Biochemist: The target is a CARD domain-containing protein from Plectus sambesii, possibly just one domain of it: MPLDETLKRSLDESRKDICADLNMNELVNQYLHDLLSPDEVSDIKDARGSDKTQMFFIAVKKNIRRIITFMIGLKETHHEDRFHYFCTKEFCDKLVSVLDKP

The starting binder is a nanobody: QVQLVESGGGLVQAGGSLRLSCAASGRTDYILLMGWFRQAPGKEREIVGAITDIGGYTYYADSVRGRVTISRDYAQNTVYLQMNSLKPEDTAVYYCAALALDPLGGGPFYDFKNYWGQGTQVTVSS

In silico complex, binder last:
């Protein structure tokens, strides 16, 4: 199931802050490449400025696996300060429900 | 790929407190959350609470809410369960668990995998 629309809207409002000063080509190449389609990869790498940020973020928020992988990339590139934008009850309830399975 | 070691269990009087620790080692950079579960004799395992690696968000089961606190030491990859106002019905084996991404798992690129410790006994006497 895709993310809740409330969560998506909250993330969209914070897109610029979440993505500030990121090397998006590095994140794509090292963390997200295998999750993104070839067209998504090409479109992000060719885009510039705010269009690049928008294309990157639209691709990342398509499902929970991409969001978690992006967060791992943020951790590995020392941008953990952005994590609070993802810490919602709905997101964390999803993670707890996966842990609680036998 | 992830090893979890619990400590801090033991015998305590009702009304007392205990602090459990869970140290994680191995491939800890893919852990998404860590949690505590317990199983009393003759009962099913139940969640006590959990903490996310990212953001430190905590979840607590209703049966323990207000009496337990989960915290994390990110530098030592250790999660703590502080239990207060302990009751005989809190007697159980307490298990640490971690949810992690498995880069070699099923699906397109990742799957979720659970890792469990061996458990630590908590006994609350009346």
């Amino acid at each position: 199931m895709p993310l809740d629309e409330t969560l998506k809207r909250s993330l969209d409002e914070s897109r610029k802050d979440i993505c500030a000063d990121l090397n998006m080509n590095e994140l794509v190449n090292q963390y997200l490449h295998d999750l993104l389609s070839p067209d998504e990869v090409s479109d992000i790498k060719d885009a510039r400025g705010s269009d690049k940020t928008q294309m990157f973020f639209i691709a990342v928020k398509k499902n929970i696996r991409r969001i978690i992988t992006f967060m791992i990339g943020l951790k590995e590139t020392h941008h953990e300060d952005r994590f609070h934008y993802f810490c919602t009850k709905e997101f964390c309830d999803k993670l707890v429900s996966v842990l609680d399975k036998p | 790929q992830v090893q979890l070691v619990e400590s801090g269990g033991g015998l305590v009087q009702a009304g007392g407190s205990l602090r459990l620790s869970c140290a994680a080692s191995g491939r800890t950079d893919y852990i998404l959350l860590m949690g505590w579960f317990r199983q009393a004799p003759g009962k099913e395992r139940e969640i006590v609470g959990a903490i996310t690696d990212i953001g430190g968000y905590t979840y607590y089961a209703d049966s323990v809410r207000g009496r337990v606190t989960i915290s994390r030491d990110y530098a030592q990859n250790t999660v703590y369960l502080q239990m207060n106002s302990l009751k005989p019905e809190d007697t159980a084996v307490y298990y640490c668990a971690a949810l992690a991404l498995d880069p070699l798992g099923g699906g397109p690129f990742y799957d979720f995998k659970n890792y469990w410790g061996q458990g630590t006994q908590v006994t609350v006497s009346s």

Which site are we considering?

Structural biologist: A mostly helical surface, chiefly target residues I64 to E76 and F83 to P102. Numbering is sequential along each chain, with no antibody scheme. All structures and binding effects here are computed, not measured. The starting nanobody, our first parent sequence, has no reliable pose.

Biochemist: So there are no contacts to go on. What is your verdict on the binder mutations L33M in CDR1 and L99K in CDR3?

Structural biologist: Unfavourable; predicted binding goes down. The variant has no dependable pose either, so contacts cannot say why.

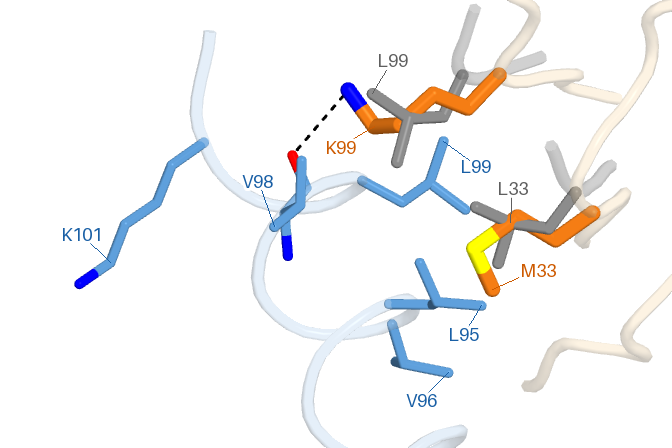
L33M and L99K near target L95, V96 and L99, with old side chains gray, new ones orange and target residues blue. In every panel, a dashed line is a polar contact in that particular model; some don't hold up in repeat predictions, and the text doesn't count them.

Biochemist: Before I order M34V in CDR1 with F109V and D111E in CDR3, do they hurt?

Structural biologist: No, they are predicted to be neutral. V109 rests on target D34, E111 grazes target R65 and V34 finds no steady partner. The parent stays.

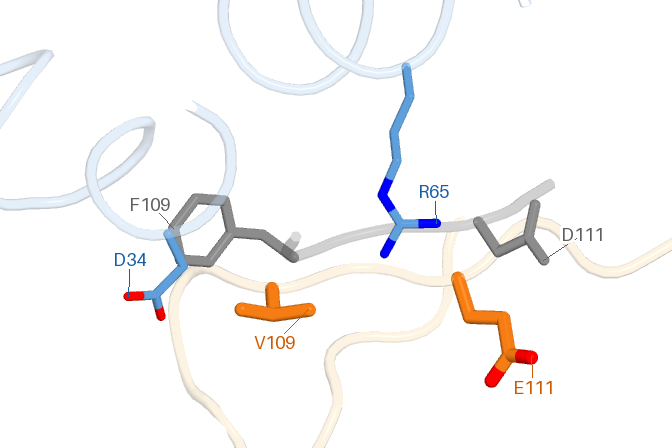
F109V and D111E near target D34 and R65, with the old binder overlaid on the new pose.

Biochemist: Can L33F, with Y57R and Y59K in CDR2, out-bind the parent sequence?

Structural biologist: No, it is predicted to fall short. With no settled pose, I cannot blame either the ring or the added charges.

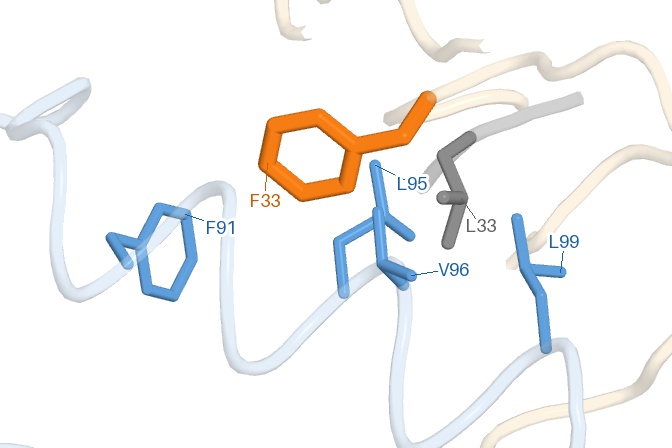
L33F near target F91, L95, V96 and L99.

Biochemist: Do Y30W in CDR1 and A98G in CDR3 leave binding better or worse?

Structural biologist: Neither; modelled binding is about equal, and the pose remains uncertain.

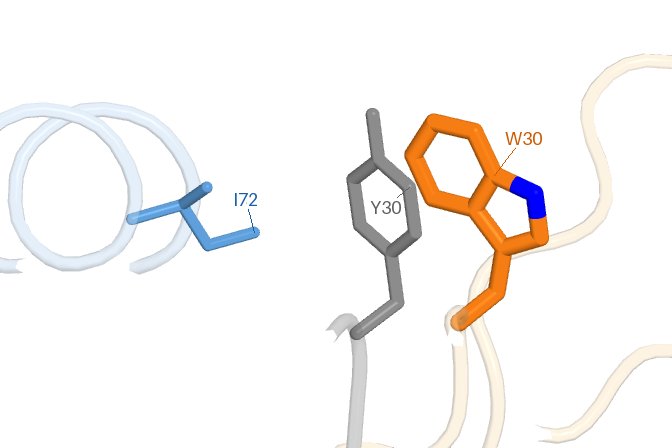
Y30W near target I72.

Biochemist: Your verdict on D53Q in CDR2 with Y110F in CDR3?

Structural biologist: Neutral; predicted binding is flat, again without a trustworthy pose.

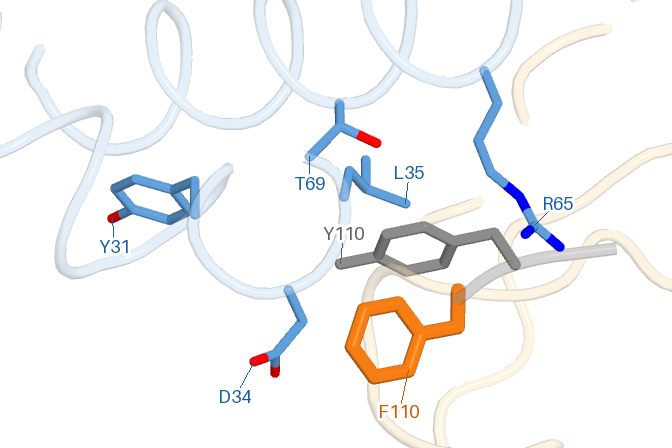
Y110F near target D34, L35 and R65.

Biochemist: Does N114R, late in CDR3, hurt binding?

Structural biologist: No, it is predicted to help, and this variant becomes the parent. R114 lies against target L99 and K101 and hydrogen-bonds to their backbone. Arginine's reach and hydrogen-bond donors probably suit the free carbonyls where that helix ends.

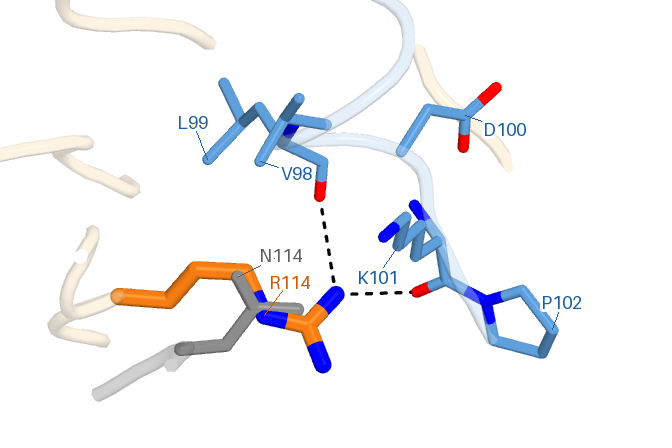
N114R near target L99, D100 and K101.

Biochemist: Binder D29 in CDR1 now salt-bridges target K75. In CDR3, G107 brushes target R65, and F112 covers target I68, L95 and V98. Can D29G, G107A and F112T out-bind this parent?

Structural biologist: No, the prediction is a tie. G29 hydrogen-bonds to K75 through its backbone, A107 loses steady contact and T112 keeps only I68. The contacts don't explain why those losses cost so little.

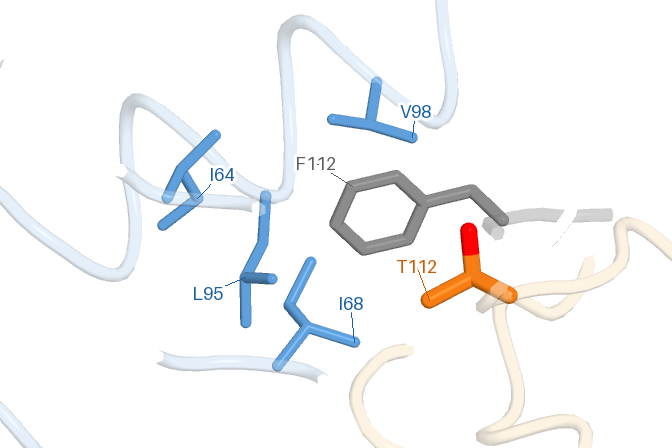
F112T near target I68, L95 and V98.

Biochemist: Binder Y57 sits on target K89 and C92 and hydrogen-bonds to D93. Is Y57Q better or worse?

Structural biologist: Neither, in the model. Q57 lies on target T88 and C92, suggesting that the ring and its hydrogen bond are dispensable.

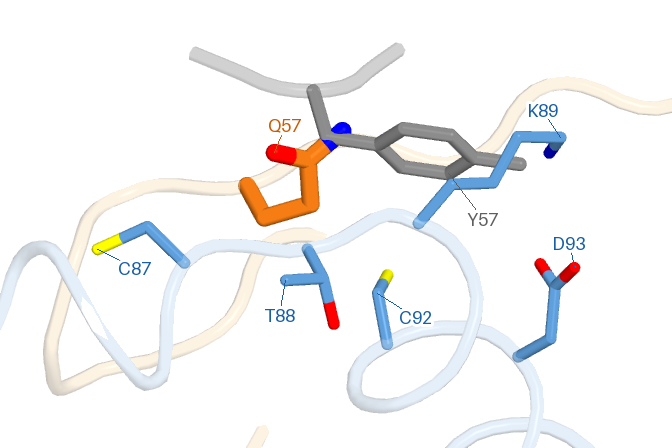
Y57Q near target T88, K89, C92 and D93.

Biochemist: Starting from those same D29 and Y57 contacts, what is your verdict on D29S with Y57T?

Structural biologist: Very favourable; predicted binding rises sharply, giving a new parent. S29 only skims target I72 and K75, while T57 keeps K89 and C92. Binder D53 now salt-bridges K75, and the backbone of binder D102 and P103 hydrogen-bonds to target R65. Smaller side chains may let the loops settle differently, but neither mutation can take the credit alone.

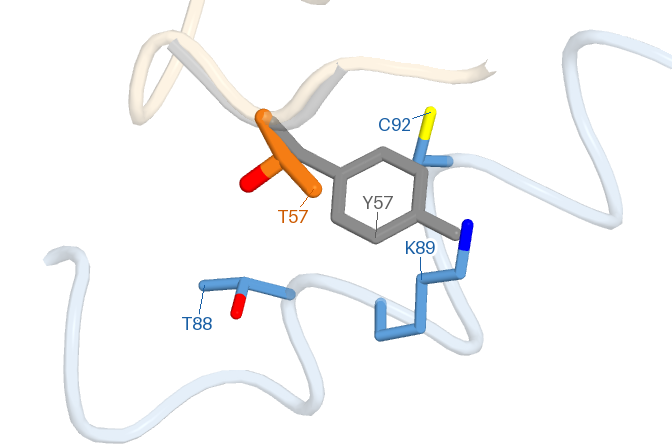
Y57T near target T88, K89 and C92, with the old binder overlaid on the new pose.

Biochemist: T57 touches target K89 and C92, and A97 in CDR3 touches target L99. Would T57M with A97V hurt?

Structural biologist: No, the computed effect is neutral. M57 adds target C87 and T88, V97 stays on L99, and binder P103 loses its bond to R65. Extra bulk apparently buys nothing overall.

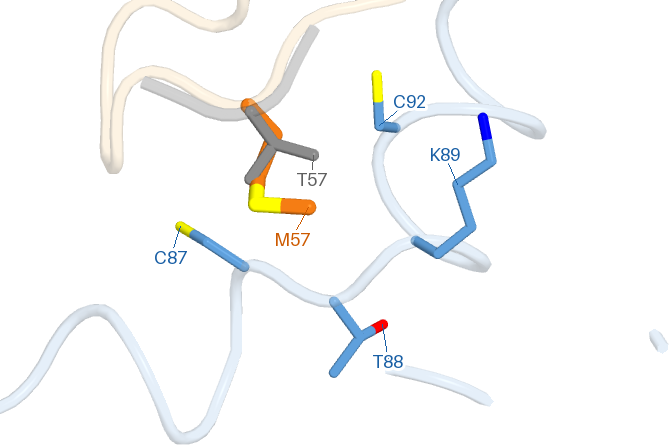
T57M near target C87, T88, K89 and C92.

Biochemist: Binder F112 now rests on target I68 and V98. Can F112H out-bind the parent?

Structural biologist: No, it is predicted to fall short. H112 keeps only V98. A polar ring may suit this greasy patch poorly, though threonine is tolerated alongside other mutations in an earlier parent.

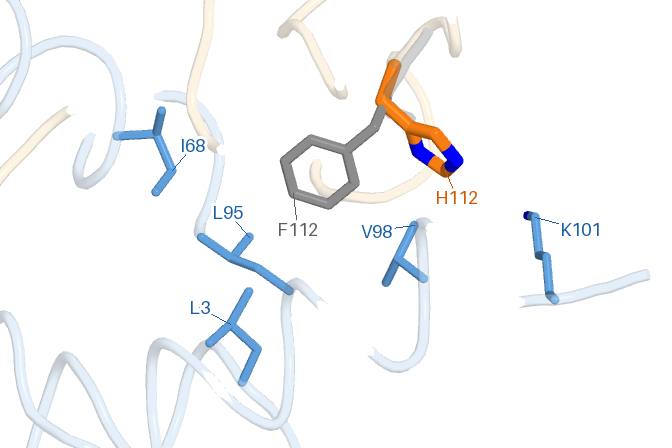
F112H near target I68, L95 and V98.

Biochemist: In CDR3, the P103 backbone bonds to target R65, while Y110 has no regular partner. Are P103Y and Y110R better or worse?

Structural biologist: Far worse, by prediction. R110 salt-bridges target D34 and contacts L35 and R65, but Y103 has no steady contact and binder D102 also loses its R65 bond. Perhaps the loop's shape matters more than a new charge pair.

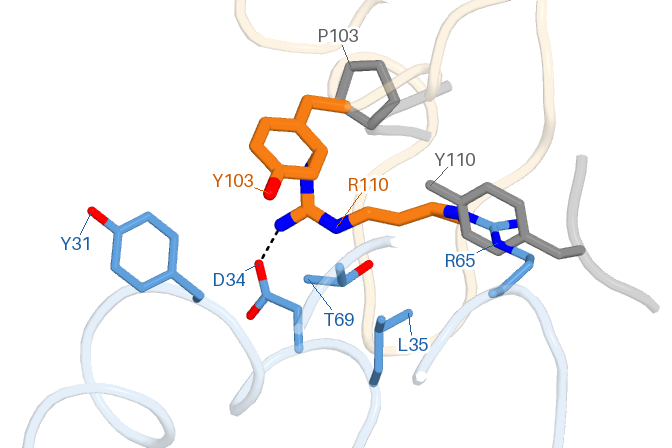
Y110R and P103Y near target D34, L35 and R65, with the old binder overlaid on the new pose.

Biochemist: I54 in CDR2 touches target M71 and F83, Y110 is free, and R114 holds the backbone of target L99 and K101. Your verdict on I54M, Y110Q and R114W?

Structural biologist: Very unfavourable; predicted binding drops steeply and the pose changes. M54 moves to target E80, Q110 grazes I72, and W114 lands on L95 and V96. Losing arginine's hydrogen bonds is a plausible cause, though not an isolated one.

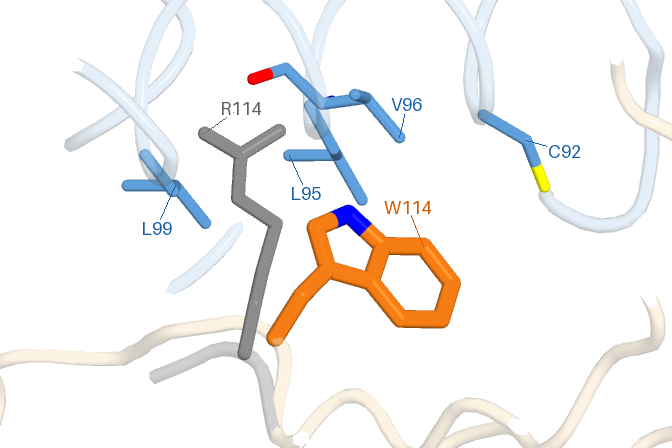
R114W near target L95, V96 and L99, with the old binder overlaid on the new pose.

Biochemist: L32 in CDR1 contacts target I68, I72 and L95, and G105 in CDR3 brushes R65. Before I order L32N with G105L, do they hurt?

Structural biologist: Yes, modelled binding suffers. N32 retains only I68, L105 finds no lasting partner, and binder D102 loses its R65 bond. An amide probably fits that nonpolar surface badly, and leucine may restrict the loop.

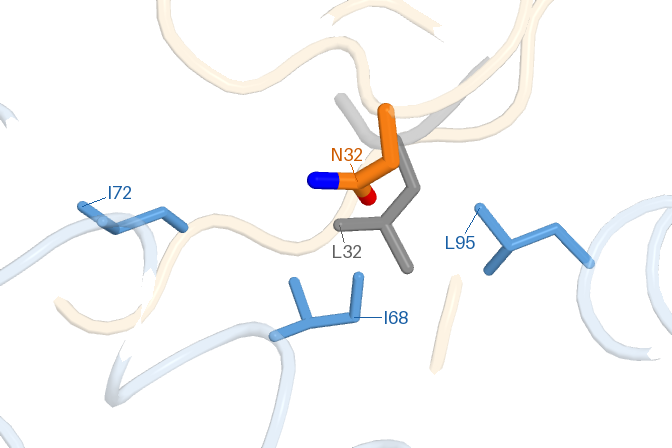
L32N near target I68, I72 and L95.

Biochemist: L101 in CDR3 leans on target I68. Can L101E out-bind the parent?

Structural biologist: No, it is expected to fall short. E101 keeps I68 and salt-bridges target R65, but binder F112 loses I68. The bridge probably cannot repay placing a charge against a hydrophobic surface.

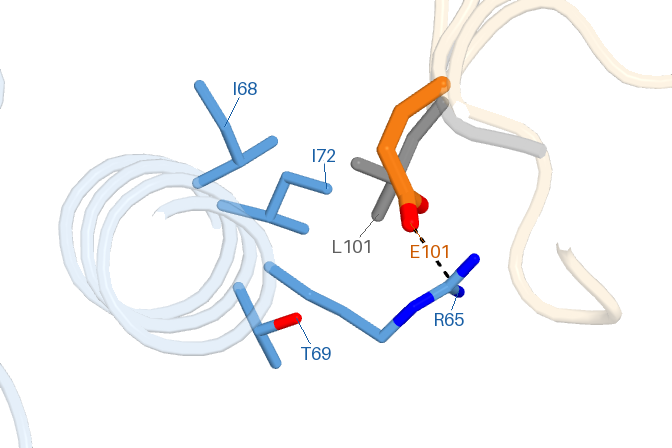
L101E near target R65, I68 and I72.

Biochemist: Back to I54, against target M71 and F83. Is I54F better or worse?

Structural biologist: Better in the prediction, so it joins the parent. F54 keeps both partners and adds target I72, C87 and F91. The larger ring seems to fill this hydrophobic pocket more completely.

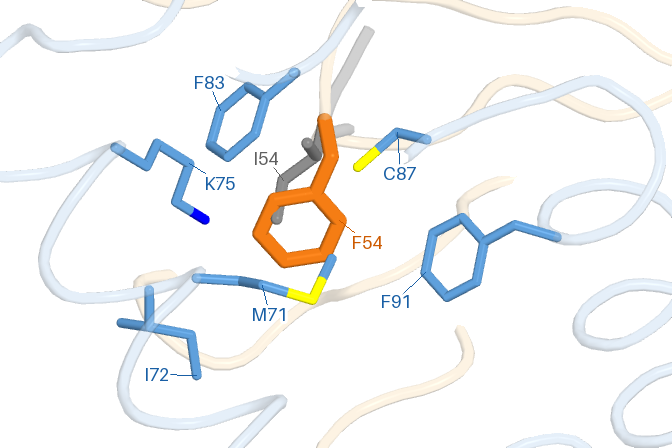
I54F near target M71, I72, F83, C87 and F91.

Biochemist: T52 in CDR2 touches target C92, L101 lies on R65 and I68, and D111 salt-bridges R65. Your verdict on T52L, L101F and D111E?

Structural biologist: Favourable; predicted binding goes up, and all three carry forward. L52 adds target C87 and F91, which binder F54 gives up. F101 adds I72, while E111 loses steady contact. Binder S29 reaches target E76, and the I31 backbone bonds to K75. Broader hydrophobic packing may outweigh the lost bridge, but the mutations' shares are unknown.

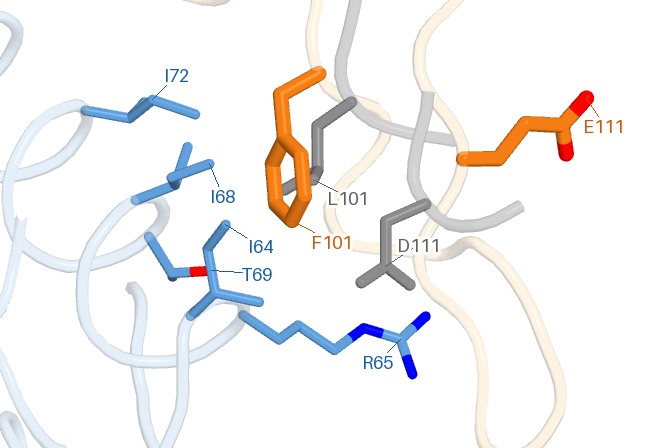
L101F and D111E near target R65, I68 and I72.

Biochemist: L52 covers target C87, F91 and C92, and R114 still grips the backbone of L99 and K101. Would L52M with R114Y hurt?

Structural biologist: Yes, predicted binding suffers badly. M52 keeps the same partners, but Y114 bonds to the target V98 backbone instead. Binder I31, A97 and G107 also lose contacts. I suspect the arginine's removal, as with R114W, though both variants carry other mutations.

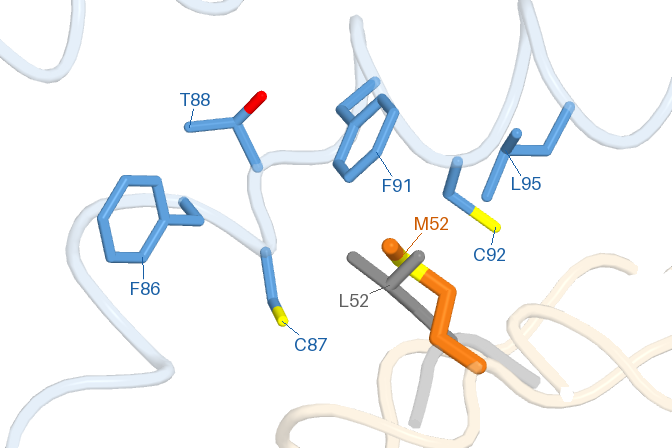
L52M near target C87, F91 and C92.

Biochemist: Binder S29 hydrogen-bonds to target K75 and E76, Y30 rests on I72, and the T58 backbone in CDR2 bonds to K89. Can S29A, Y30T and T58L out-bind the parent?

Structural biologist: No, the model has them falling short. A29 loses the E76 hydrogen bond, T30 only skims I72, and L58 has no steady contact. Binder L32 and L52 also shed packing. Those losses seem to outweigh some new CDR3 contacts.

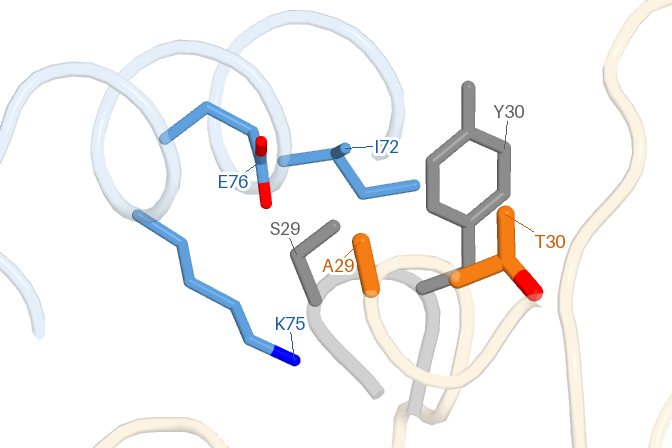
S29A and Y30T near target I72, K75 and E76.

Biochemist: Which design comes out best overall?

Structural biologist: The one carrying D29S, T52L, I54F, Y57T, L101F, D111E and N114R. It has a confident pose and is predicted to bind far better than the start.

Its sequence is: QVQLVESGGGLVQAGGSLRLSCAASGRTSYILLMGWFRQAPGKEREIVGAILDFGGTTYYADSVRGRVTISRDYAQNTVYLQMNSLKPEDTAVYYCAALAFDPLGGGPFYEFKRYWGQGTQVTVSS

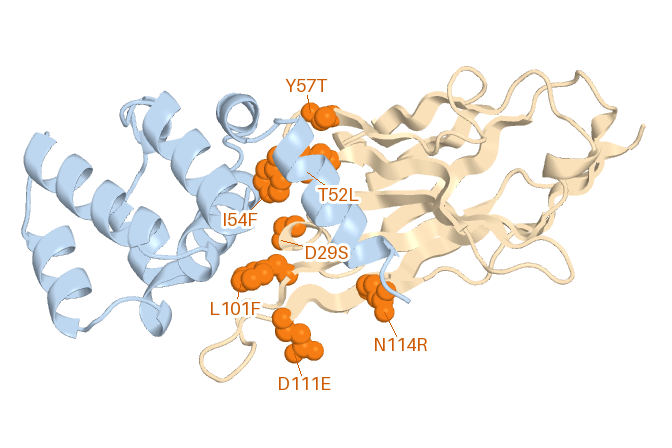
The final complex, with the target pale blue, the binder pale orange and side chains that differ from the start as orange spheres.

Biochemist: What does this target want from a binder?

Structural biologist: The predictions favour a broad hydrophobic centre. Binder L32, F101 and F112 gather around target I68, while L33, L99 and F112 meet target L95. An aromatic ring at binder 54 suits target M71 and F83, with L52 on C87, F91 and C92. Framework F37 and I47 contribute near target D100.

Around that centre, they favour polar anchors: arginine at binder 114 for the backbone of target L99 and K101, D53 for target K75, a small hydroxyl at 29 for E76, and CDR3 backbone at G105 and G107 for R65. Binder position 57 accepts varied side chains.

They disfavour glutamate at binder 101 and histidine at 112. Less certainly, because other mutations come with them, they argue against aromatics at 114, asparagine at 32 and bulky replacements at 103 or 105. A new salt bridge does not appear worth disturbing the packing or the loop.